# Designing a minibinder against EspR

A hydrophobic patch interrupted by a polar loop poses a chemical problem: a binder has to cover the nonpolar side chains without stranding groups that would otherwise hydrogen-bond to water. This site on EspR, a nucleoid-associated protein from Actinomycetes, is such a surface, with charged residues along its edges.

The target sequence: MKHLAPTLGQKLDRLFAFYHHRDEPELTTQAVATLVGQRIGEPVTVELLANARAGDVESLPTAMADALCDLFGVDRDYLRLSGSKDIDIDQRLRLWTAIRDRGLNHFAARATTMTREDLEMLIAEVNRFPVQRRVNAS

The starting 83-residue minibinder: SEFIAYIFAIKNGKLYFKRIEVEEDFTVKDIELEDVKEEVTYEEYAEYFKEALKELFESGENSVGRKRDDKGNSIFLIKVKKQ

A model of the two together, with the target as the first chain:
């Protein structure tokens, strides 16, 4: 089922999981609600955003969705679309997160010529990348 | 040969690597575990994987392939067109 469109809640959790350095925690839902509210010039409640992450909200106002994408540095199509470009964006975010978590990142990912099938295969392989048992020394 | 194959294998918990020039029709099906003989360290394996990823994302013509057995041994292929 790796080609099914991600739900709104899955996309939001993906953005939180993507947007941090390897050794830092995710932004909290409260922090993001505050920042999005600042961008759109009106309050965004923590409860609305938390419910959306939990899968209890089917859609967000377009201004809020756009501000979320802008905050996280992701194409606005990610939250505007379902079943098309959002699948490709989600694959890229999953790949980058996997690469970060394995310490394999020394390049910016770009749009690639890889097929969706090949991207899923690469994501799976990176997620199963051998684990180094020692803590890296600086 | 117009392509480079980066071949990553795991056999009995050990890491192996092979880089060879190949033709366009080369796939993971052409690789057997015994063909990938050079054992490498984790650090070497990770560095080769990072280089292969860089080539993969820079290549306009590429593919990947995976082959696993029921004992946990695996082969992963990154194939990229030569510059």
């Amino acid at each position: 089922m790796k080609h099914l469109a991600p739900t709104l809640g899955q996309k939001l959790d993906r953005l939180f999981a993507f947007y941090h350095h390897r050794d830092e925690p995710e932004l909290t839902t409260q922090a993001v609600a505050t920042l999005v509210g600042q961008r759109i010039g009106e309050p965004v409640t923590v409860e609305l955003l938390a419910n959306a992450r939990a899968g209890d909200v089917e859609s967000l106002p377009t201004a809020m969705a756009d501000a979320l994408c802008d905050l996280f540095g992701v194409d606005r199509d990610y939250l505007r679309l379902s079943g098309s470009k959002d699948i490709d964006i989600d694959q890229r975010l999953r790949l980058w997160t996997a690469i970060r978590d394995r310490g394999l990142n020394h390049f910016a990912a770009r749009a690639t010529t890889m097929t969706r099938e090949d991207l899923e295969m690469l994501i799976a392989e990176v997620n199963r990348f051998p684990v180094q048992r020692r803590v890296n020394a600086s | 040969s117009e392509f480079i194959a980066y071949i990553f294998a795991i056999k009995n918990g050990k890491l192996y690597f092979k880089r060879i020039e190949v033709e366009e029709d080369f796939t993971v099906k052409d690789i057997e575990l015994e063909d990938v003989k050079e054992e490498v360290t984790y650090e070497e394996y990770a560095e080769y994987f990072k280089e292969a990823l860089k080539e993969l994302f820079e290549s306009g013509e590429n593919s990947v392939g995976r082959k696993r057995d029921d004992k946990g041994n695996s082969i992963f292929l990154i194939k990229v067109k030569k510059q």

The binder presents a helix, bearing F49, L53 and F57, and strands bearing V64 and F76. These face target helix residues such as L95, M121 and L122, along with loop residues such as L104, F107 and F129. Throughout, residues numbered up to 83 are the binder's, and higher numbers are the target's.

Every structure here is a prediction, and every verdict on binding comes from scoring those structures rather than from measurement. Each variant is built on, and compared with, the baseline: the best design so far.

Variant 1. With A46K and K50D, predicted affinity rises. Both sit on the binder's helix. A46 touched only F129, whereas the longer lysine also lies against L104 and hydrogen-bonds to the R102 backbone. D50 keeps the old lysine's contact with L104 and adds hydrogen bonds to H106 and to the side chain and backbone of N105. Supplying polar partners to this stretch plausibly explains the gain, though neither substitution is tested alone. Both enter the baseline.

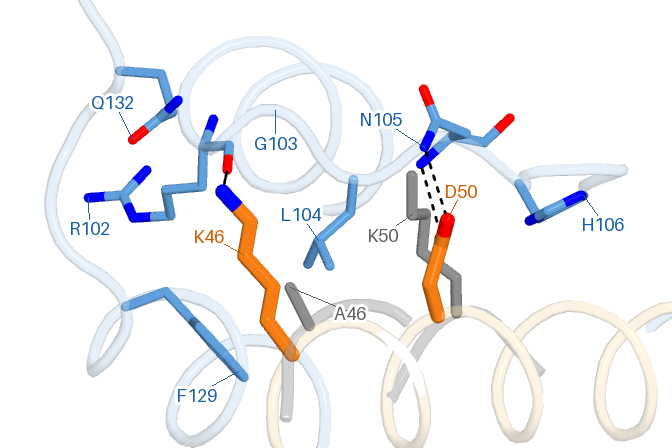
A46K and K50D near target R102, L104, N105, H106 and F129, with old side chains gray, new ones orange and target residues blue. Each close-up shows one of several predicted models, with close polar atoms joined by dashes; a bond that most other predictions lack is treated as absent in the text.

Variant 2. L53Y with K54H is predicted to be neutral. In the helix, Y53 trades leucine's contact with L104 for F107, while H54 leaves H106 to meet F107 and bond to the N105 backbone. However, D50 loses its bond to H106, and F57 lets go of I99 and H106. Gains and losses may cancel, and the baseline stays.

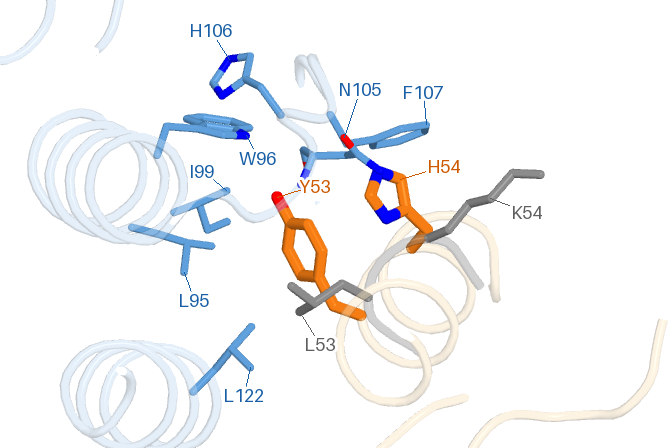
L53Y and K54H beside target I99, N105, H106 and F107.

Variant 3. L53F with F57H is expected to give a much weaker binder. F57, near the helix's end, nestles among L95, I99, H106, F107, A108 and L122. The more polar histidine abandons most of these and bonds to the backbone of A109 and R110. F53 picks up L95 and H106, but apparently cannot make up for the lost hydrophobic contact.

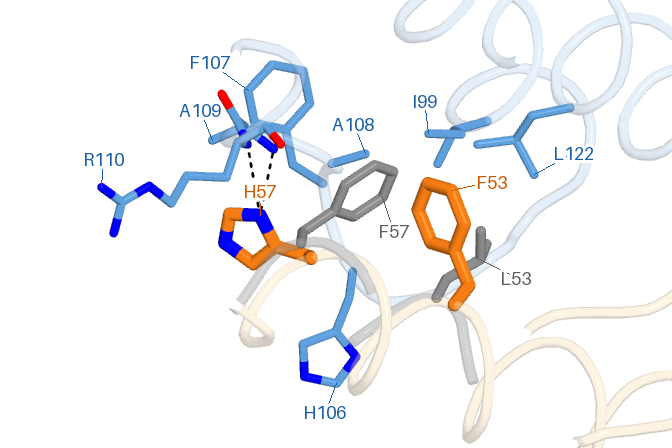
L53F and F57H among target I99, F107, A109, R110 and L122.

Variant 4. Y42I with L53Y is inferior by the score. Y42, early in the helix, rests against F129 and P130, and the shorter isoleucine finds no lasting partner. Y53 swaps L104 for L95, and the bond from D50 to H106 disappears. Losing the ring at 42 is a plausible cost, although its effect is not isolated.

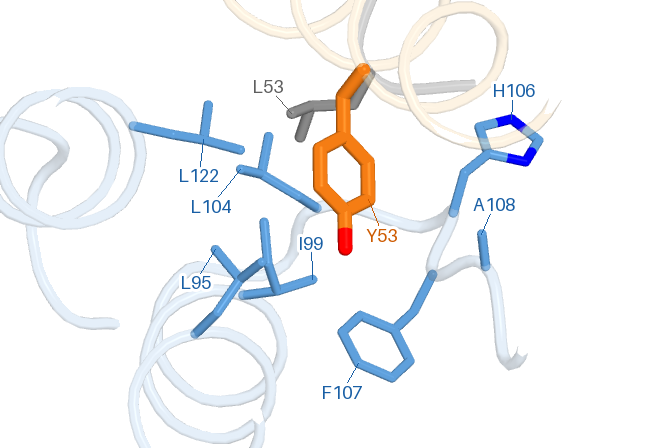
L53Y with target L95, I99, L104 and L122.

Variant 5. With K46N and F49I, predicted affinity falls sharply. N46 still bonds to R102 but no longer covers L104 or F129. F49 spanned L104, E125, V126 and F129, while isoleucine reaches just R102 and F129. D50 gives up its bonds to N105 and forms a salt bridge with R102. The smaller side chains probably leave too much nonpolar surface uncovered.

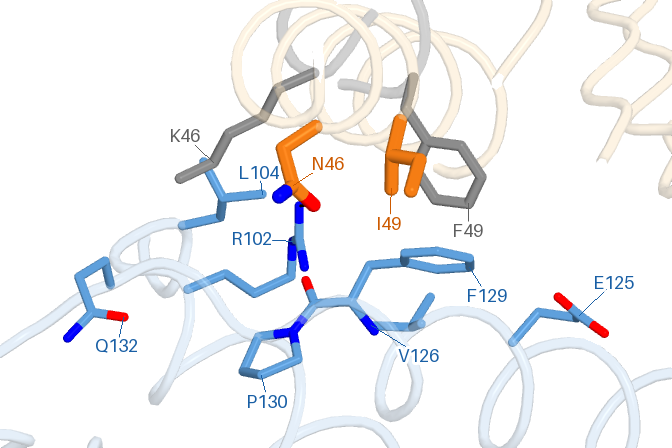
K46N and F49I facing target R102, L104, V126 and F129.

Variant 6. Y45F, F57E and F76Y together are predicted to be strongly deleterious. No reliable binding arrangement emerges, so the new contacts are unknown. In the baseline, Y45 meets F129, and F76 on a strand meets M121, L122 and E125. The likeliest chemical offence is putting a carboxylate into the hydrophobic surroundings of F57, but the three changes cannot be separated.

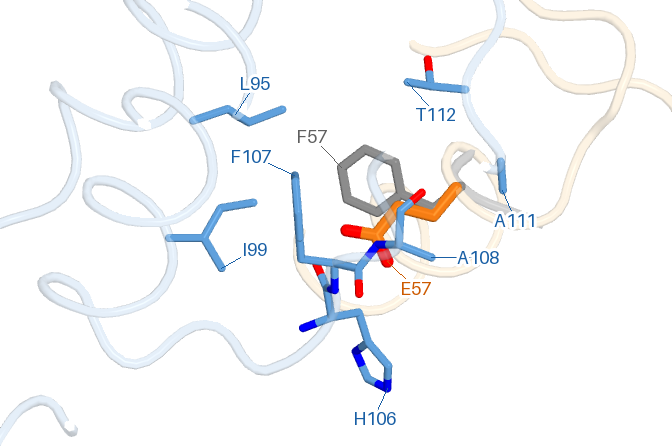
F57E, superimposed on the baseline pose, near target L95, I99 and F107.

Variant 7. F3Y, K54Q and F76L yield a design that is far inferior by the score. Position 3, on the first strand, stays away from the target, and Q54 adds a hydrogen bond to H106. L76 retains E125 but loses M121 and L122, while F57 loses H106 and F107. This thinner hydrophobic coverage seems to outweigh a new salt bridge from R66 to E125.

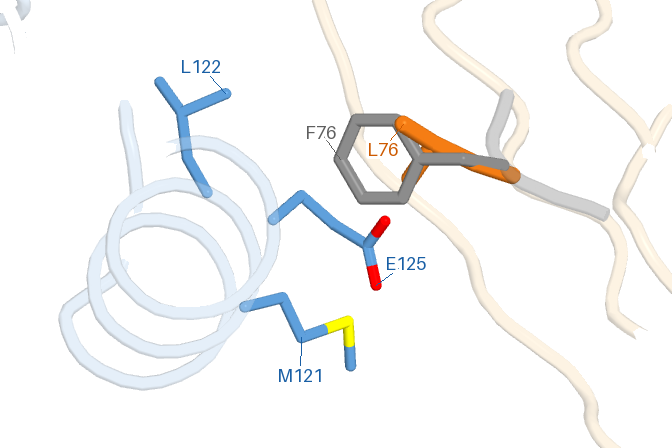
F76L opposite target M121, L122 and E125.

Variant 8. With N62W and G65L, predicted affinity drops steeply. Loop residue N62 only skimmed T112 through M114, whereas tryptophan settles against M114 and D118. Strand position 65 merely brushes M121 either way. L56 and V64 both lose M114, which suggests that the bulky ring displaces existing contacts. Replacing glycine might also strain the binder.

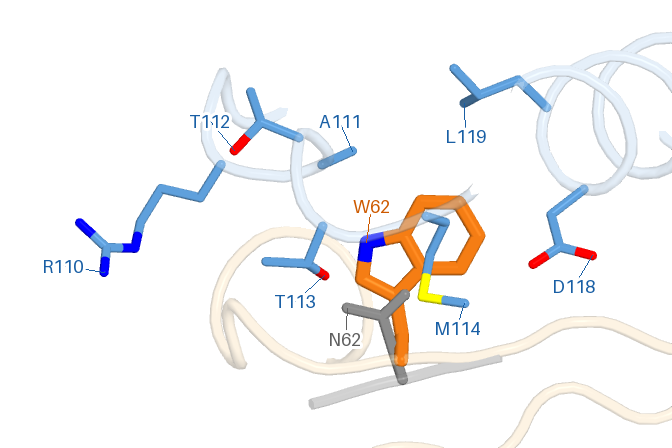
N62W beside target T112, T113, M114 and D118.

Variant 9. D50E with K54Q is expected to make a weaker binder. Glutamate keeps the charge and the bond to the N105 backbone, but loses the bonds to the N105 and H106 side chains. Q54 moves from H106 to F107, and K46 releases the R102 backbone. An extra methylene at 50 may place the carboxylate poorly for this loop.

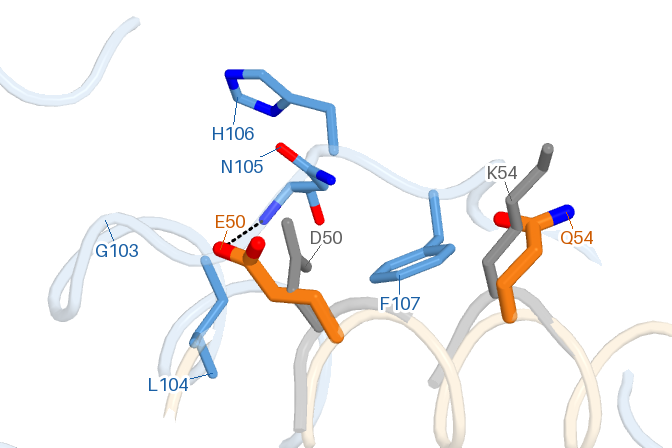
D50E and K54Q along target L104, N105, H106 and F107.

Variant 10. K54L with L56E is predicted to be highly deleterious. L54 gives up H106 and only grazes F107. On the same helix, L56 lay against M114 and L122, but glutamate holds no consistent contact. A charged group is a poor match for those nonpolar side chains, which likely contributes to the loss.

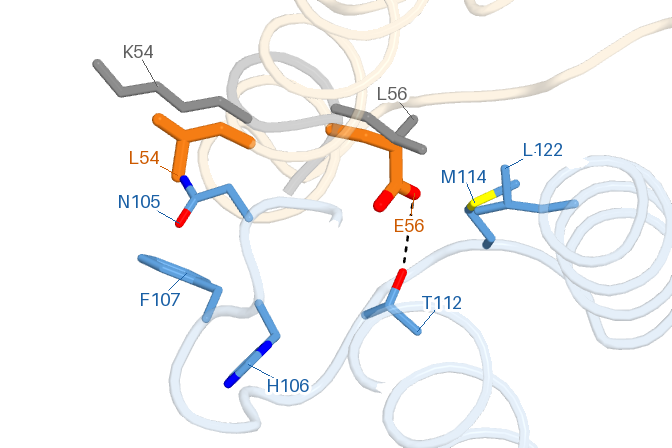
K54L and L56E near target H106, F107, M114 and L122.

Variant 11. Y45H, F57L and F76R give a design that is greatly inferior by the score. The model cannot place it on the target with confidence. The rings that covered F129, the L95 region and M121 become, respectively, more polar, smaller and charged. Any of these changes could undermine the interface.

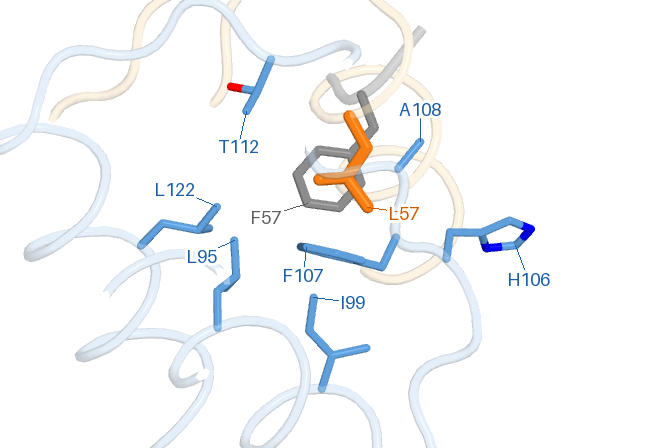
F57L, overlaid on the baseline pose, among target L95, I99, F107 and L122.

Variant 12. With F49A, D50R and S63G, a far weaker binder is expected. Alanine keeps only F129 from the broad footprint of F49. R50 bonds to H106 and the G103 backbone but loses N105. On the strand, G63 drops serine's faint contact with D118. New polar links, including K46 to Q132, appear to be poor compensation for the missing ring.

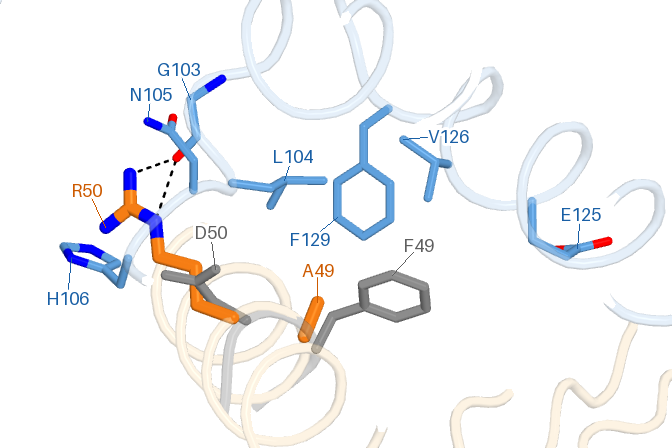
F49A and D50R with target G103, L104, N105, H106 and F129.

Variant 13. With Y42F and L53F, predicted affinity falls a long way. F42 preserves the contacts with F129 and P130, and F53 trades L104 for V126. Elsewhere, F57 loses I99 and H106, and the G60 backbone loses its bond to T113. The ring at 53 may disturb its neighbours, but these modest changes do not explain the size of the drop.

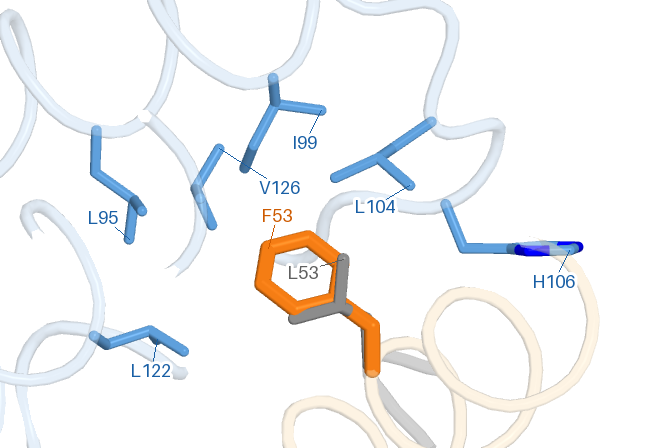
L53F amid target I99, L104, L122 and V126.

Variant 14. Y42W, L53I and L56R are predicted to be severely deleterious in combination. W42 still covers F129 and P130. The β-branched I53 loses L122 and scarcely reaches I99 or L104. R56 keeps M114 and forms a salt bridge with D118, but also leaves L122. With D50 losing its bonds to the N105 and H106 side chains, the new ion pair seems too little recompense.

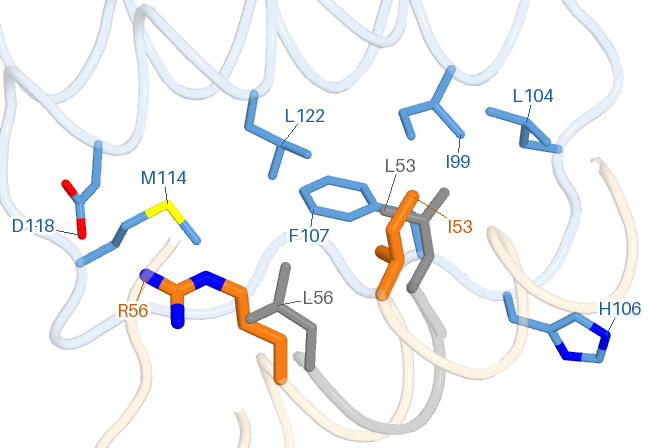
L53I and L56R near target I99, M114, D118 and L122.

Variant 15. D50K, K54F and F76V produce a design that is much inferior by the score. Restoring lysine at 50 erases that position's hydrogen bonds and leaves only the L104 contact. F54 touches H106, as lysine did. V76, like leucine before it, loses M121 and L122. Both polar and hydrophobic contacts erode, and either loss could matter.

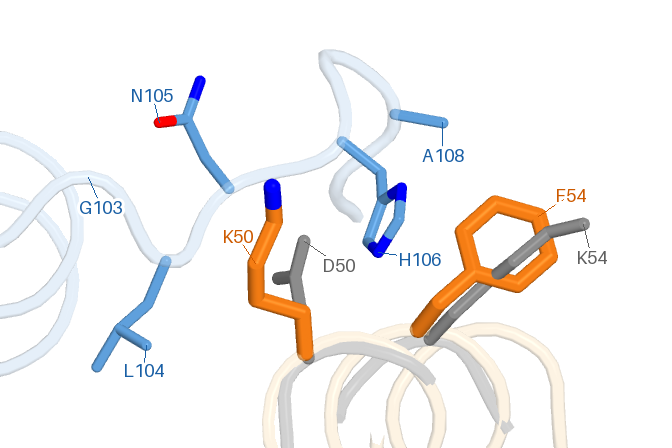
D50K and K54F beside target L104, N105 and H106.

Variant 16. With K46V, F49K and L56Y, predicted affinity plunges. No trustworthy complex is obtained, so any explanation rests on chemistry. Valine has no side-chain donor for the R102 backbone, lysine brings charge to where F49 covered L104 and V126, and tyrosine may crowd M114 and L122.

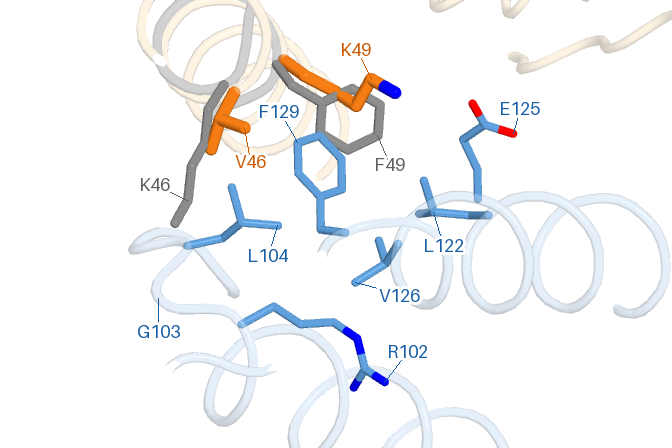
K46V and F49K, placed on the baseline pose, near target R102, L104, V126 and F129.

Variant 17. L53Y, K54H and E61K together are expected to give a stronger binder. Y53 lies against I99 and F107 and bonds to the backbone of N105 and F107. H54 bonds to the backbone of N105 and H106. These links may offset the H106 contacts that D50 and F57 lose. Only E61K separates this design from the neutral variant 2, so it makes the difference in this setting. Yet K61, in a loop, just brushes T113, and its contacts do not explain why. All three substitutions are kept.

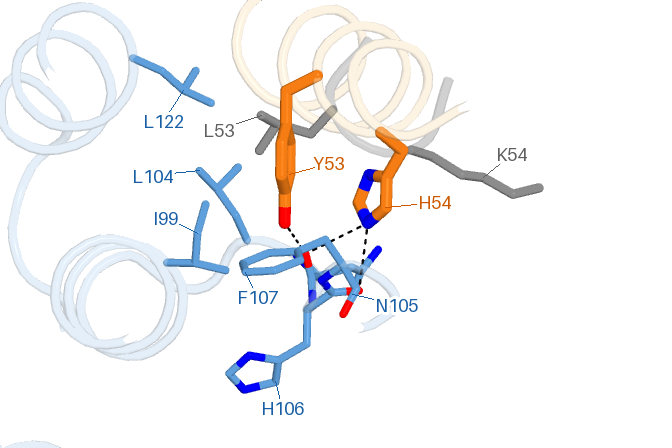
L53Y and K54H against target I99, N105, H106 and F107.

Variant 17 is the best design overall, carrying A46K, K50D, L53Y, K54H and E61K. It is far superior to the start by the score, and its interface is modelled with confidence.

The final sequence: SEFIAYIFAIKNGKLYFKRIEVEEDFTVKDIELEDVKEEVTYEEYKEYFDEAYHELFESGKNSVGRKRDDKGNSIFLIKVKKQ

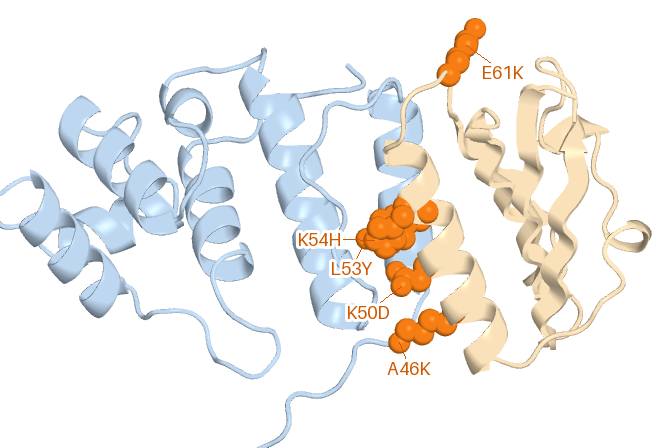
The final complex, with the target pale blue, the binder pale orange and side chains that differ from the start as orange spheres.

The predictions favor a binder that keeps broad hydrophobic coverage of this target. That means phenylalanine at 49 over L104, V126 and F129, at 57 against L95, F107 and L122, and at 76 over M121 and L122. Leucine at 56 covers M114 and L122, and tyrosines at 42 and 45 cover F129. Every variant replacing residue 49, 56, 57 or 76 is predicted to be much weaker, although each carries other substitutions too.

Along target R102 through F107, the predictions favor side chains that can hydrogen-bond, especially to the backbone: lysine at 46, a short aspartate at 50, and tyrosine at 53 with histidine at 54, accompanied by lysine at 61. They disfavor shrinking or charging the hydrophobic anchors, lengthening or reversing the charge of D50, and trading nonpolar contact for a salt bridge. Designs with phenylalanine or isoleucine at 53, or with added bulk at 62 and 65, also fare poorly in the models.